# Review of mutations in a minibinder against a Corynebacterium methyltransferase

The surface that the binder covered in the models was made up of the target's N-terminal strand and the loop after it, a proline-rich loop, and one face of a helix bearing both nonpolar and charged side chains. The target was methylated-DNA--protein-cysteine methyltransferase, a DNA repair protein, from Corynebacterium, and the binder was a helical minibinder of 87 residues. All structures were predicted, and effects on binding were inferred from their interface scores rather than measured.

Target sequence: MLIDSPIGPLSLSASGTGLTGISFGGPDGPPTPLLLDAARQLADYFAGTRRLFDVPLDLPAAGFRAAAQARLAEIPYGRTVTYAELAAMSGNPRAVRAAGSACATNPLPIIRPCHRVLRSDGSLGGYRGGLDAKRWLLDHEKRMSGTGGAPAQSNRS

Starting design: MALSPEEFRERLNRKRLKQFRRALRRAYRHFLALFEATGDAATALQYLIDKLLIAFKIYASMGVPLTKRELKRYVRKARREIRRRRR

The two are predicted to dock like this:
């Protein structure tokens, strides 16, 4: 099911039990109650009225990649971590490249917030939706946090 | 040069308004397809309303000055289509 967003079109997919994917662009398709609920929550997020998602997920659970992708949801709204910190949170502090790959293959961007993961020098690194989308999401969350949001890097440490 | 900040905002709003109207038309086409496939008027109409409101919230969040008038027009159109197929 395709929806528009401030970062371009998003295609949502689900199984009978949970959300399975968000793509940047991609096919349209029939709505379901689960897909409509996910879309409403994303619309609330873009409006700045939602910080946490409570949509059922149907995703792989085994292996380091799945562990790292699950840990993304623990990064607080309006905050960031480095790829090395994500690797440590995921049970292997040496697996920095694998943490990067987990972000690049994240099936649920935004809901599992891989946009909140940066390089150690504070640069964006990569993002499946492109760096303009990653910057927009970070700026959106900073602006909506309502705390010390001066333009100068006040939320960086 | 080019556009003043006000002129740029007006052009951006016109572009986003066209995108919004395309999203409403797409939602209506999905209503027709779902109603034709299932015959379930209540479900098809509810899904249309949900999609119209989602699109409205998203485009309003981008700062597009919107009213619900076009949404209401599509709901009335859908209700007329349901009555037409029921005789």
């Amino acid at each position: 099911m395709l929806i528009d967003s401030p970062i371009g079109p998003l295609s949502l997919s689900a199984s009978g039990t949970g959300l399975t994917g968000i793509s940047f662009g991609g096919p349209d398709g029939p709505p379901t109650p689960l897909l409509l609920d996910a879309a409403r929550q994303l619309a609330d997020y873009f409006a700045g009225t939602r910080r946490l998602f409570d949509v059922p997920l149907d995703l792989p659970a085994a292996g380091f990649r799945a562990a790292a992708q699950a840990r993304l949801a623990e990064i607080p709204y309006g905050r960031t971590v480095t790829y090395a910190e994500l690797a440590a949170m995921s049970g292997n502090p040496r697996a920095v490249r694998a943490a990067g790959s987990a972000c690049a293959t994240n099936p649920l961007p935004i809901i599992r917030p891989c946009h909140r993961v940066l390089r150690s020098d504070g640069s964006l690194g990569g993002y499946r939706g492109g760096l303009d989308a990653k910057r927009w999401l970070l700026d959106h969350e900073k602006r909506m946090s309502g705390t010390g949001g001066a333009p100068a890097q006040s939320n960086r440490s | 040069m080019a556009l003043s900040p006000e002129e740029f905002r007006e052009r951006l709003n016109r572009k986003r308004l066209k995108q919004f109207r395309r999203a409403l038309r797409r939602a209506y086409r999905h209503f027709l397809a779902l109603f034709e496939a299932t015959g379930d008027a209540a479900t098809a109409l509810q899904y249309l309303i949900d999609k119209l409101l989602i699109a409205f919230k998203i485009y309003a969040s981008m700062g597009v000055p919107l009213t619900k008038r076009e949404l209401k027009r599509y709901v009335r159109k859908a209700r007329r289509e349901i009555r037409r197929r029921r005789r």

Most of the starting interface came from the binder's second helix. Its Tyr47 lay against target Pro31, Pro33 and Leu36, while binder Asp50, Ile54, Lys57, Ile58 and Ser61 followed the target helix from Leu36 to Ala47. Binder Tyr59 and Met62 met the target between Asp4 and Pro6. From the first helix, binder Arg26 and His30 reached target Asp28.

Each mutant was made from, and compared with, the best design up to that point, called the baseline. All mutations were in the binder.

## p.Ala55Phe

The p.Ala55Phe mutant scored far below the starting design. Ala55, in the second helix, had no stable contact with the target. The phenylalanine lay against target Asp4, and the pose shifted: binder Ala23 and Arg26 gained packing on the target's N-terminal strand, while Tyr47 left target Pro31 and Pro33, and Asp50 left target Leu36. The ring probably levered the binder out of its seat. Alanine was retained.

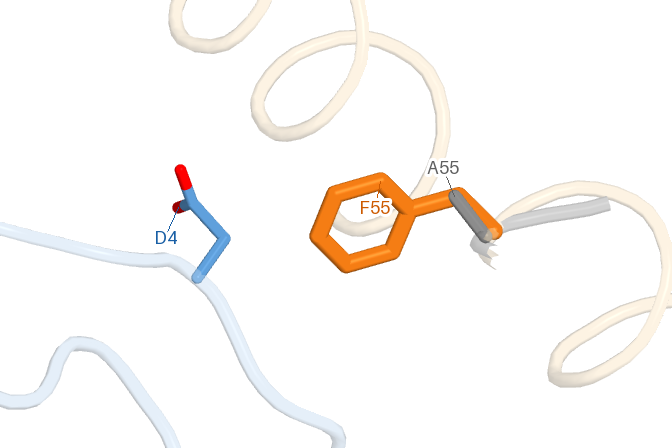
The p.Ala55Phe site and target Asp4, with the old binder laid onto the new pose, the old side chain in gray, the new one in orange and the target residue in blue. These views use one predicted model apiece and draw its polar contacts as dashes; the description keeps to bonds found in a majority of the models.

## p.Lys57Asp and p.Tyr59Asn

Together, p.Lys57Asp and p.Tyr59Asn ranked far worse than the baseline and were dropped. Lys57 had packed against target Ala43 and Ala47 and formed a salt bridge with Asp44. The shorter, acidic aspartate paired with target Arg40 instead. Asn59 kept neither the hydrogen bond nor the packing of tyrosine with target Asp4. Binder His30 also traded target Asp28 for Pro31, and Met62 lost target Ser5. The new salt bridge apparently did not repay these losses, although the cost could not be divided between the mutations.

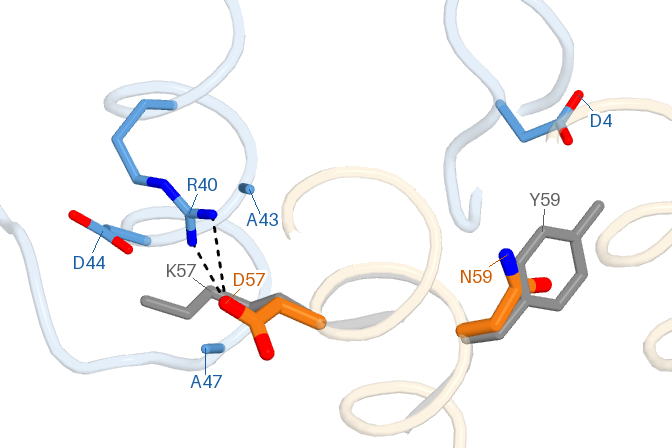
The p.Lys57Asp and p.Tyr59Asn sites with target Asp4, Arg40, Ala43, Asp44 and Ala47.

## p.Ile54Phe

The p.Ile54Phe mutation was computed to be highly unfavorable. Ile54 had rested on Ala39 and Arg40 of the target helix, near the middle of the interface. With phenylalanine, the complex could not be modelled reliably, so its contacts were unknown. A rigid ring may have been too large for the space between the helices. Isoleucine stayed.

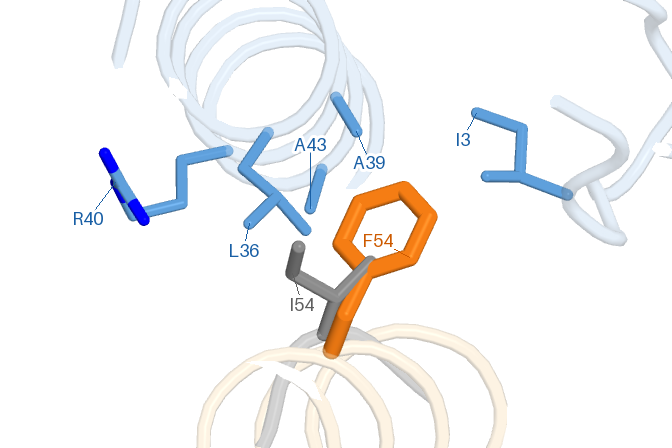
The p.Ile54Phe mutant laid onto the baseline pose, with target Ile3, Leu36, Ala39, Arg40 and Ala43.

## p.Ile58Tyr

By the score, p.Ile58Tyr was far inferior, and it was discarded. One turn beyond Ile54, Ile58 had spanned target Asp4 and Ala43, touching both strand and helix. The tyrosine mutant had no dependable placement on the target. That junction plausibly lacked room for a long aromatic side chain with a polar tip.

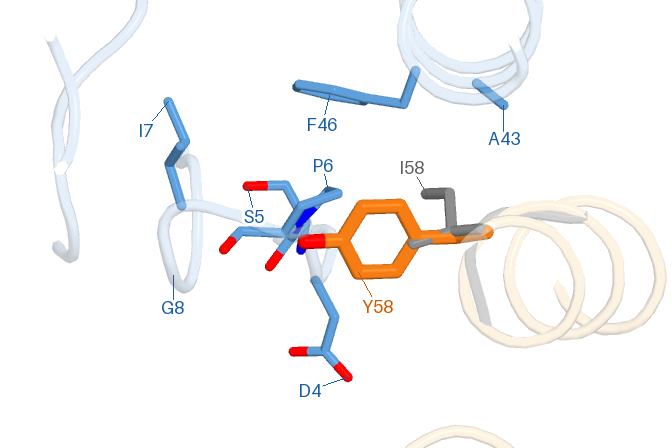
The p.Ile58Tyr mutant laid onto the baseline pose, with target Asp4 through Gly8, Ala43 and Phe46.

## p.Asp50Glu

The p.Asp50Glu mutant scored above the baseline. Asp50 had packed against target Leu36 and formed a salt bridge with Arg40. Glutamate, with the same charge and one more methylene, kept the packing but showed no salt bridge in this model, so its contacts did not explain the gain. The mutation was carried forward. In the new baseline, binder Arg26 paired with target Asp4 rather than Asp28.

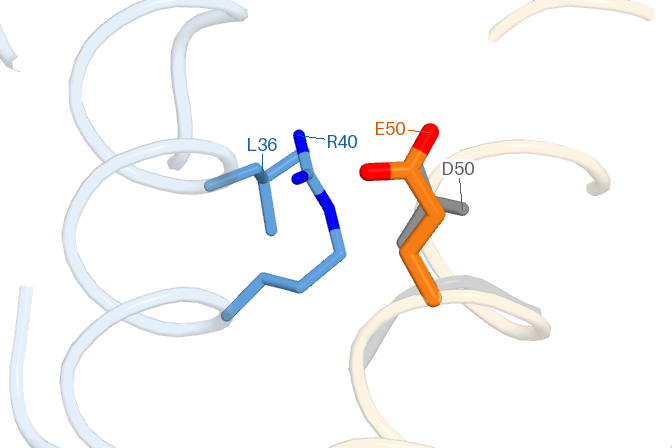
The p.Asp50Glu site with target Leu36 and Arg40.

## p.Arg26Tyr and p.Ile54Val

Combining p.Arg26Tyr with p.Ile54Val gave a mutant that ranked far worse. No trustworthy pose emerged. Tyrosine removed the positive charge that had paired with target Asp4, and valine took a carbon from the side chain resting on target Ala39 and Arg40. Either loss, or both, could have been responsible, and neither mutation was kept.

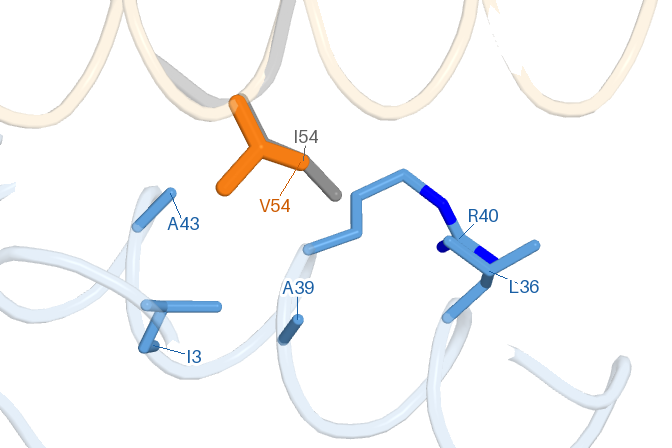
The p.Ile54Val site, with the mutant laid onto the baseline pose beside target Ile3, Leu36, Ala39, Arg40 and Ala43.

## p.Ile58Met

The p.Ile58Met mutant was inferior by the score and was set aside. In the baseline, Ile58 touched target Asp4, Ser5 and Ala43. Methionine gave up Asp4, kept the others and extended to target Leu42 and Phe46. Reaching more hydrophobic surface was therefore not enough. The compact, beta-branched isoleucine may have fitted the junction better than a long, flexible chain.

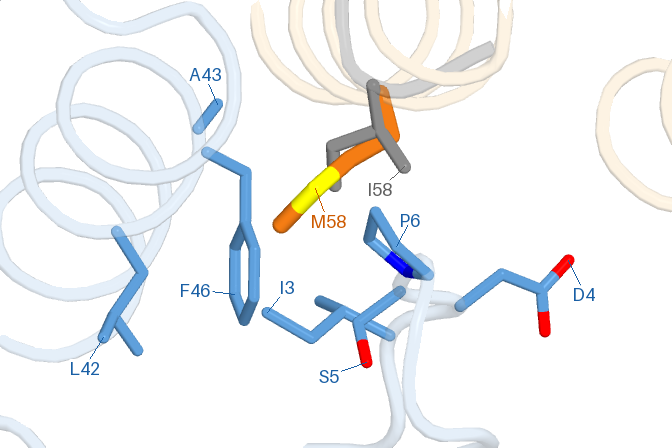
The p.Ile58Met site with target Ile3 through Pro6, Leu42, Ala43 and Phe46.

## p.Glu50Val and p.Ile54Met

The pair p.Glu50Val and p.Ile54Met scored far below the baseline and was rejected. Glu50 and Ile54 had covered target Leu36, Ala39 and Arg40 from adjacent helical turns, and with both replaced the prediction did not settle on a convincing complex. This again suggested a need for isoleucine's shape at position 54, though only the phenylalanine mutant had changed that position alone.

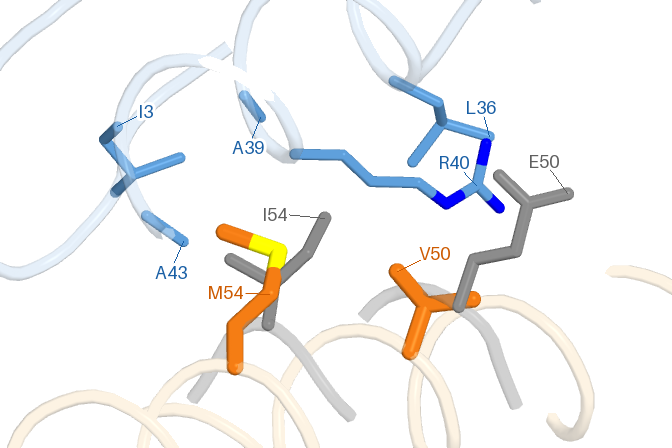
The p.Glu50Val and p.Ile54Met sites with target Ile3, Leu36, Ala39, Arg40 and Ala43.

## p.Tyr47Phe and p.Lys57Glu

Introduced together, p.Tyr47Phe and p.Lys57Glu were computed to be unfavorable. Phe47 preserved the tyrosine's contacts with target Pro31 and Leu36 and added Thr32 and Pro33. Glu57 still lay along target Ala43, Asp44 and Ala47, but placed a negative charge beside Asp44 where lysine had made a salt bridge. Repulsion was the likelier cause, although the effect of Phe47 was not isolated. The baseline stood.

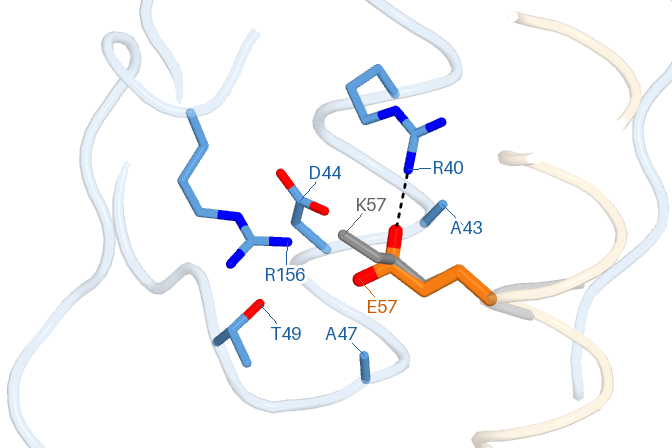
The p.Lys57Glu site with nearby target residues, including Arg40, Ala43, Asp44 and Ala47.

## p.Met62Leu

With p.Met62Leu, the design ranked far worse, so methionine remained. Met62 had lain across Ser5 and Pro6 of the target's N-terminal loop. Leucine held only Pro6, and binder Tyr59 lost its hydrogen bond to target Asp4. Since both side chains are hydrophobic, methionine's reach and flexibility were probably what suited this loop.

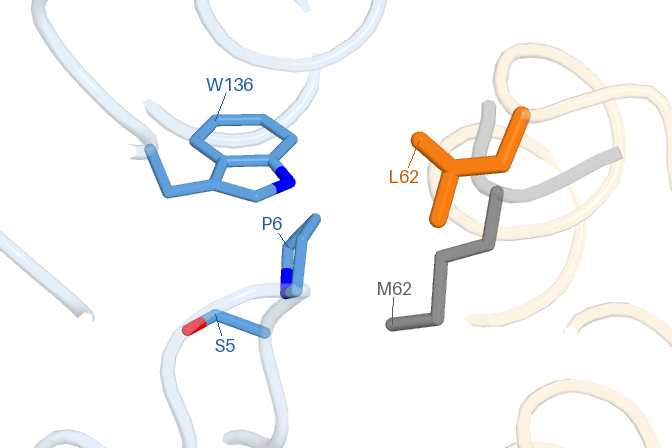
The p.Met62Leu site with target Ser5, Pro6 and Trp136.

## p.Lys57Ser

The p.Lys57Ser mutant scored far below the baseline and was not retained. Serine only grazed target Ala43, giving up lysine's salt bridge with Asp44 and its packing along the target helix. Glutamate had preserved that packing and cost less, albeit alongside another mutation. The comparison suggested that the length of lysine mattered as well as its charge.

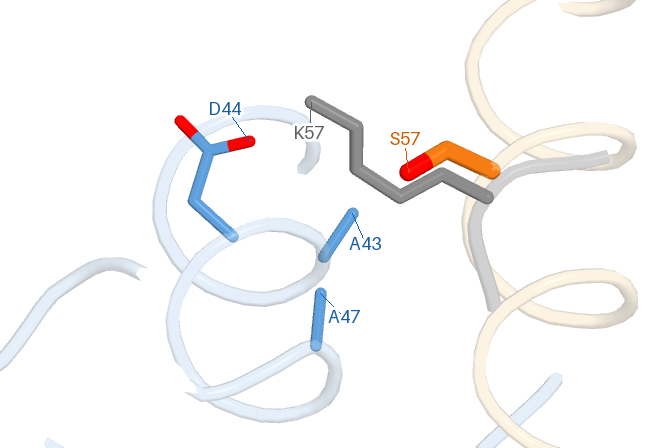
The p.Lys57Ser site with target Ala43, Asp44 and Ala47.

## p.Tyr47Leu and p.Ile58Leu

The mutant carrying p.Tyr47Leu and p.Ile58Leu ranked worse than the baseline. Leu47 still met target Pro31 and Leu36 and added Pro33. Leu58 kept target Ala43 but exchanged Asp4 and Ser5 for Ile3 and Phe46. Elsewhere, binder His30 gained packing on target Gly29 through Pro31, and Lys57 lost target Ala47. As with methionine, a move from Asp4 toward Phe46 accompanied a decline, but the missing ring at position 47 may also have contributed. Both mutations were left behind.

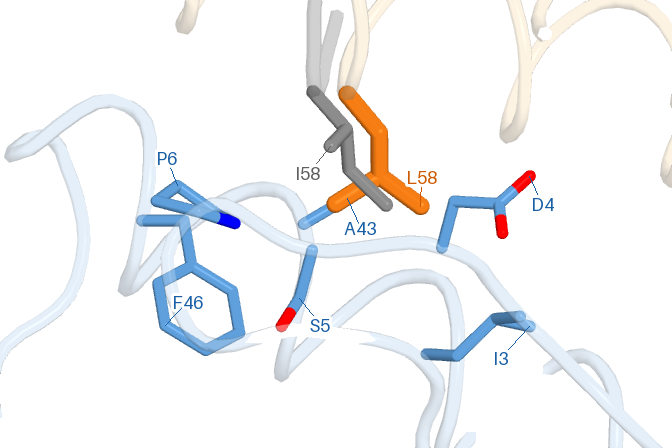
The p.Ile58Leu site with target Ile3 through Pro6, Ala43 and Phe46.

## p.Lys57Glu and p.Tyr59Gln

Pairing p.Lys57Glu with p.Tyr59Gln was computed to be strongly unfavorable, and the baseline was unchanged. The binder could not be placed with any certainty. The mutations reversed the charge facing target Asp44 and removed the tyrosine that had packed against and hydrogen-bonded to target Asp4. Because Glu57 had allowed a defined pose when combined with Phe47, losing Tyr59 probably added to the damage.

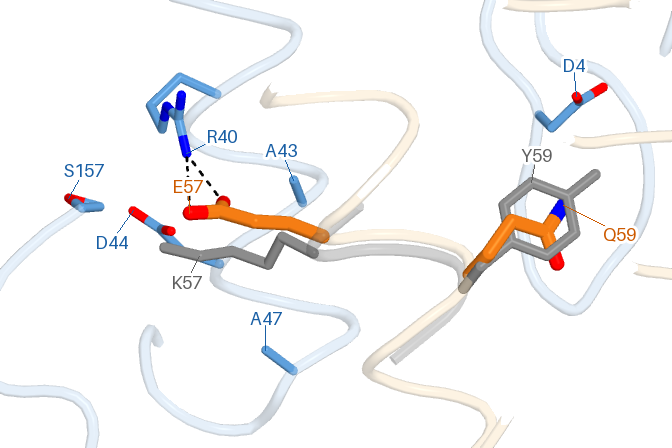
The p.Lys57Glu and p.Tyr59Gln sites with target residues including Asp4, Arg40, Ala43, Asp44 and Ala47.

## p.Arg26Ile

On its own, p.Arg26Ile scored below the baseline. Arg26 had reached from the first helix to form a salt bridge with target Asp4, whereas isoleucine merely brushed target Asp28. A short nonpolar side chain seemed a poor match for this acidic part of the target, and arginine was kept.

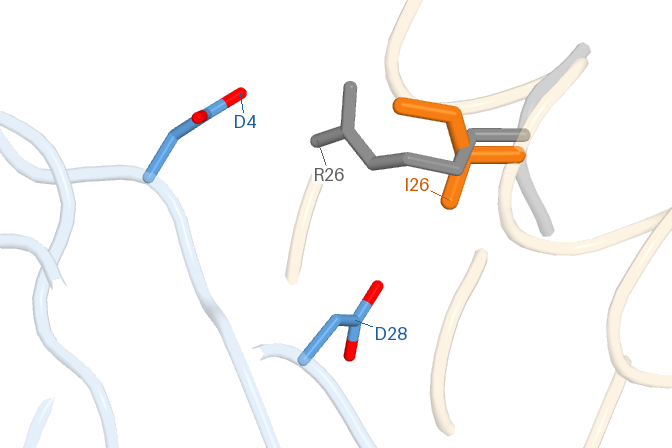
The p.Arg26Ile site with target Asp4 and Asp28.

## p.Leu34Gln and p.Lys51Ser

The combination of p.Leu34Gln and p.Lys51Ser was superior by the score and became the baseline. Leu34, in the first helix, had made no consistent target contact, and glutamine just reached target Pro31. Lys51 had skimmed target Leu36, and serine made similarly faint contact with Met1, Pro31 and Leu36.

The clearer change was at binder His30, which gained a hydrogen bond to the backbone of target Gly29 and packing against Gly29 and Pro31. The mutations may have let the first helix settle closer to the proline-rich loop, but neither could be credited separately.

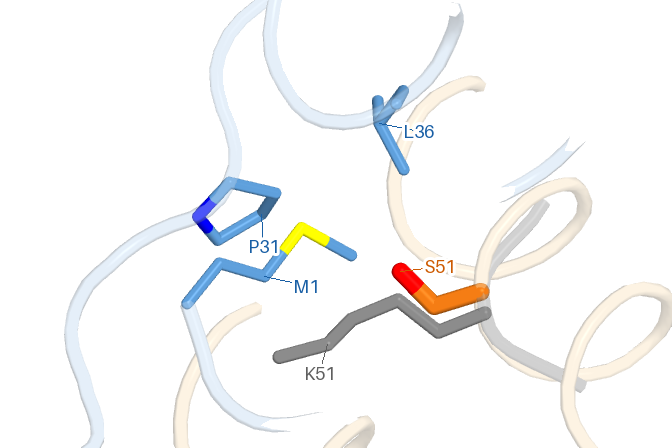
The p.Lys51Ser site with target Met1, Pro31 and Leu36.

## p.Ala23Asp

The p.Ala23Asp mutant ranked far worse and was dropped. Ala23, in the first helix, had been in marginal contact with target Asp4. Aspartate brought a like charge close to that residue, and the salt bridge from binder Arg26 to Asp4 disappeared. Repulsion and the lost pairing probably outweighed a new contact between binder Ile54 and target Leu36.

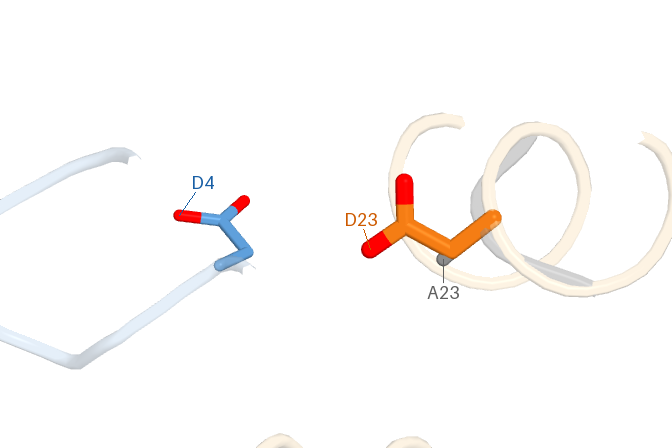
The p.Ala23Asp site with target Asp4.

## p.Lys18Arg and p.Leu53Val

With p.Lys18Arg and p.Leu53Val, the design scored about level with the baseline. Neither position 18 in the first helix nor position 53 in the second had a persistent target contact before or after, which was consistent with conservative changes having little effect. They were not carried forward.

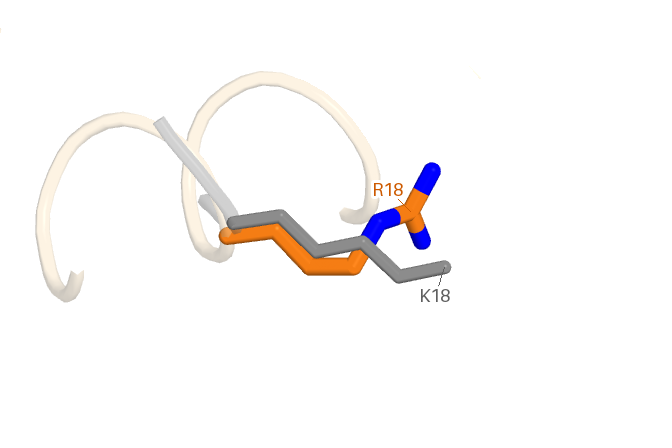
The p.Lys18Arg site, with no target residue close enough to be drawn.

## The design with p.Leu34Gln, p.Asp50Glu and p.Lys51Ser

The best design overall carried p.Leu34Gln, p.Asp50Glu and p.Lys51Ser. It ranked far better than the starting design, and its interface was predicted with confidence.

Final design: MALSPEEFRERLNRKRLKQFRRALRRAYRHFLAQFEATGDAATALQYLIESLLIAFKIYASMGVPLTKRELKRYVRKARREIRRRRR

In this model, binder Glu50 did form a salt bridge with target Arg40. Binder Arg26 paired with both target Asp4 and Asp28 and hydrogen-bonded to the backbone of Leu2. Binder His30 hydrogen-bonded to target Asp28 and the Gly29 backbone while lying against Gly29, Pro30 and Pro31.

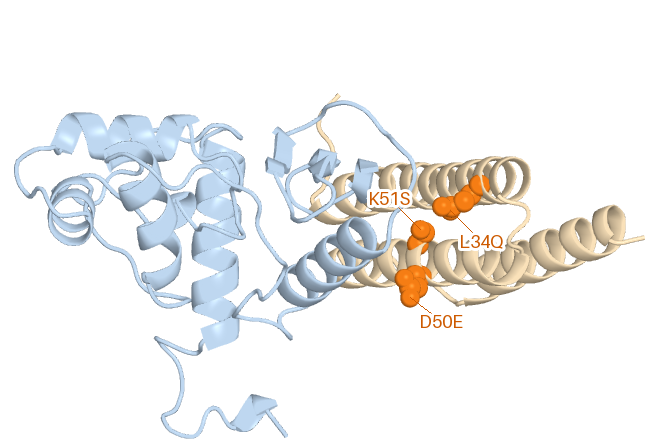
The whole final complex, with the target in pale blue, the binder in pale orange and the side chains that differ from the start as orange spheres.

## What the target wanted from a binder

The predictions favored compact, branched hydrophobic side chains at the center: binder Ile54 on target Ala39 and Arg40, and Ile58 between the target's N-terminal strand and Ala43. Around them, they favored long charged side chains opposite complementary charges, with Arg26 facing target Asp4 and Asp28, Glu50 facing target Arg40, and Lys57 facing target Asp44.

At one end, the models preferred a flexible Met62 across target Ser5 and Pro6, with Tyr59 on target Asp4. At the other, they placed His30 and Tyr47 against the proline-rich loop, with neutral, polar Gln34 and Ser51 nearby. Support for these last four and for Tyr59 was less direct, since His30 was never mutated and the others changed only in double mutants.

The predictions disfavored aromatic bulk at binder positions 54, 55 and 58, acidic residues at 23 and 57 near the target's aspartates, and shorter side chains at 26, 57 and 62. Even swapping one aliphatic side chain for another at 58 or 62 lowered predicted binding, so matching the shape of this surface appeared to matter as well as covering it with hydrophobic residues.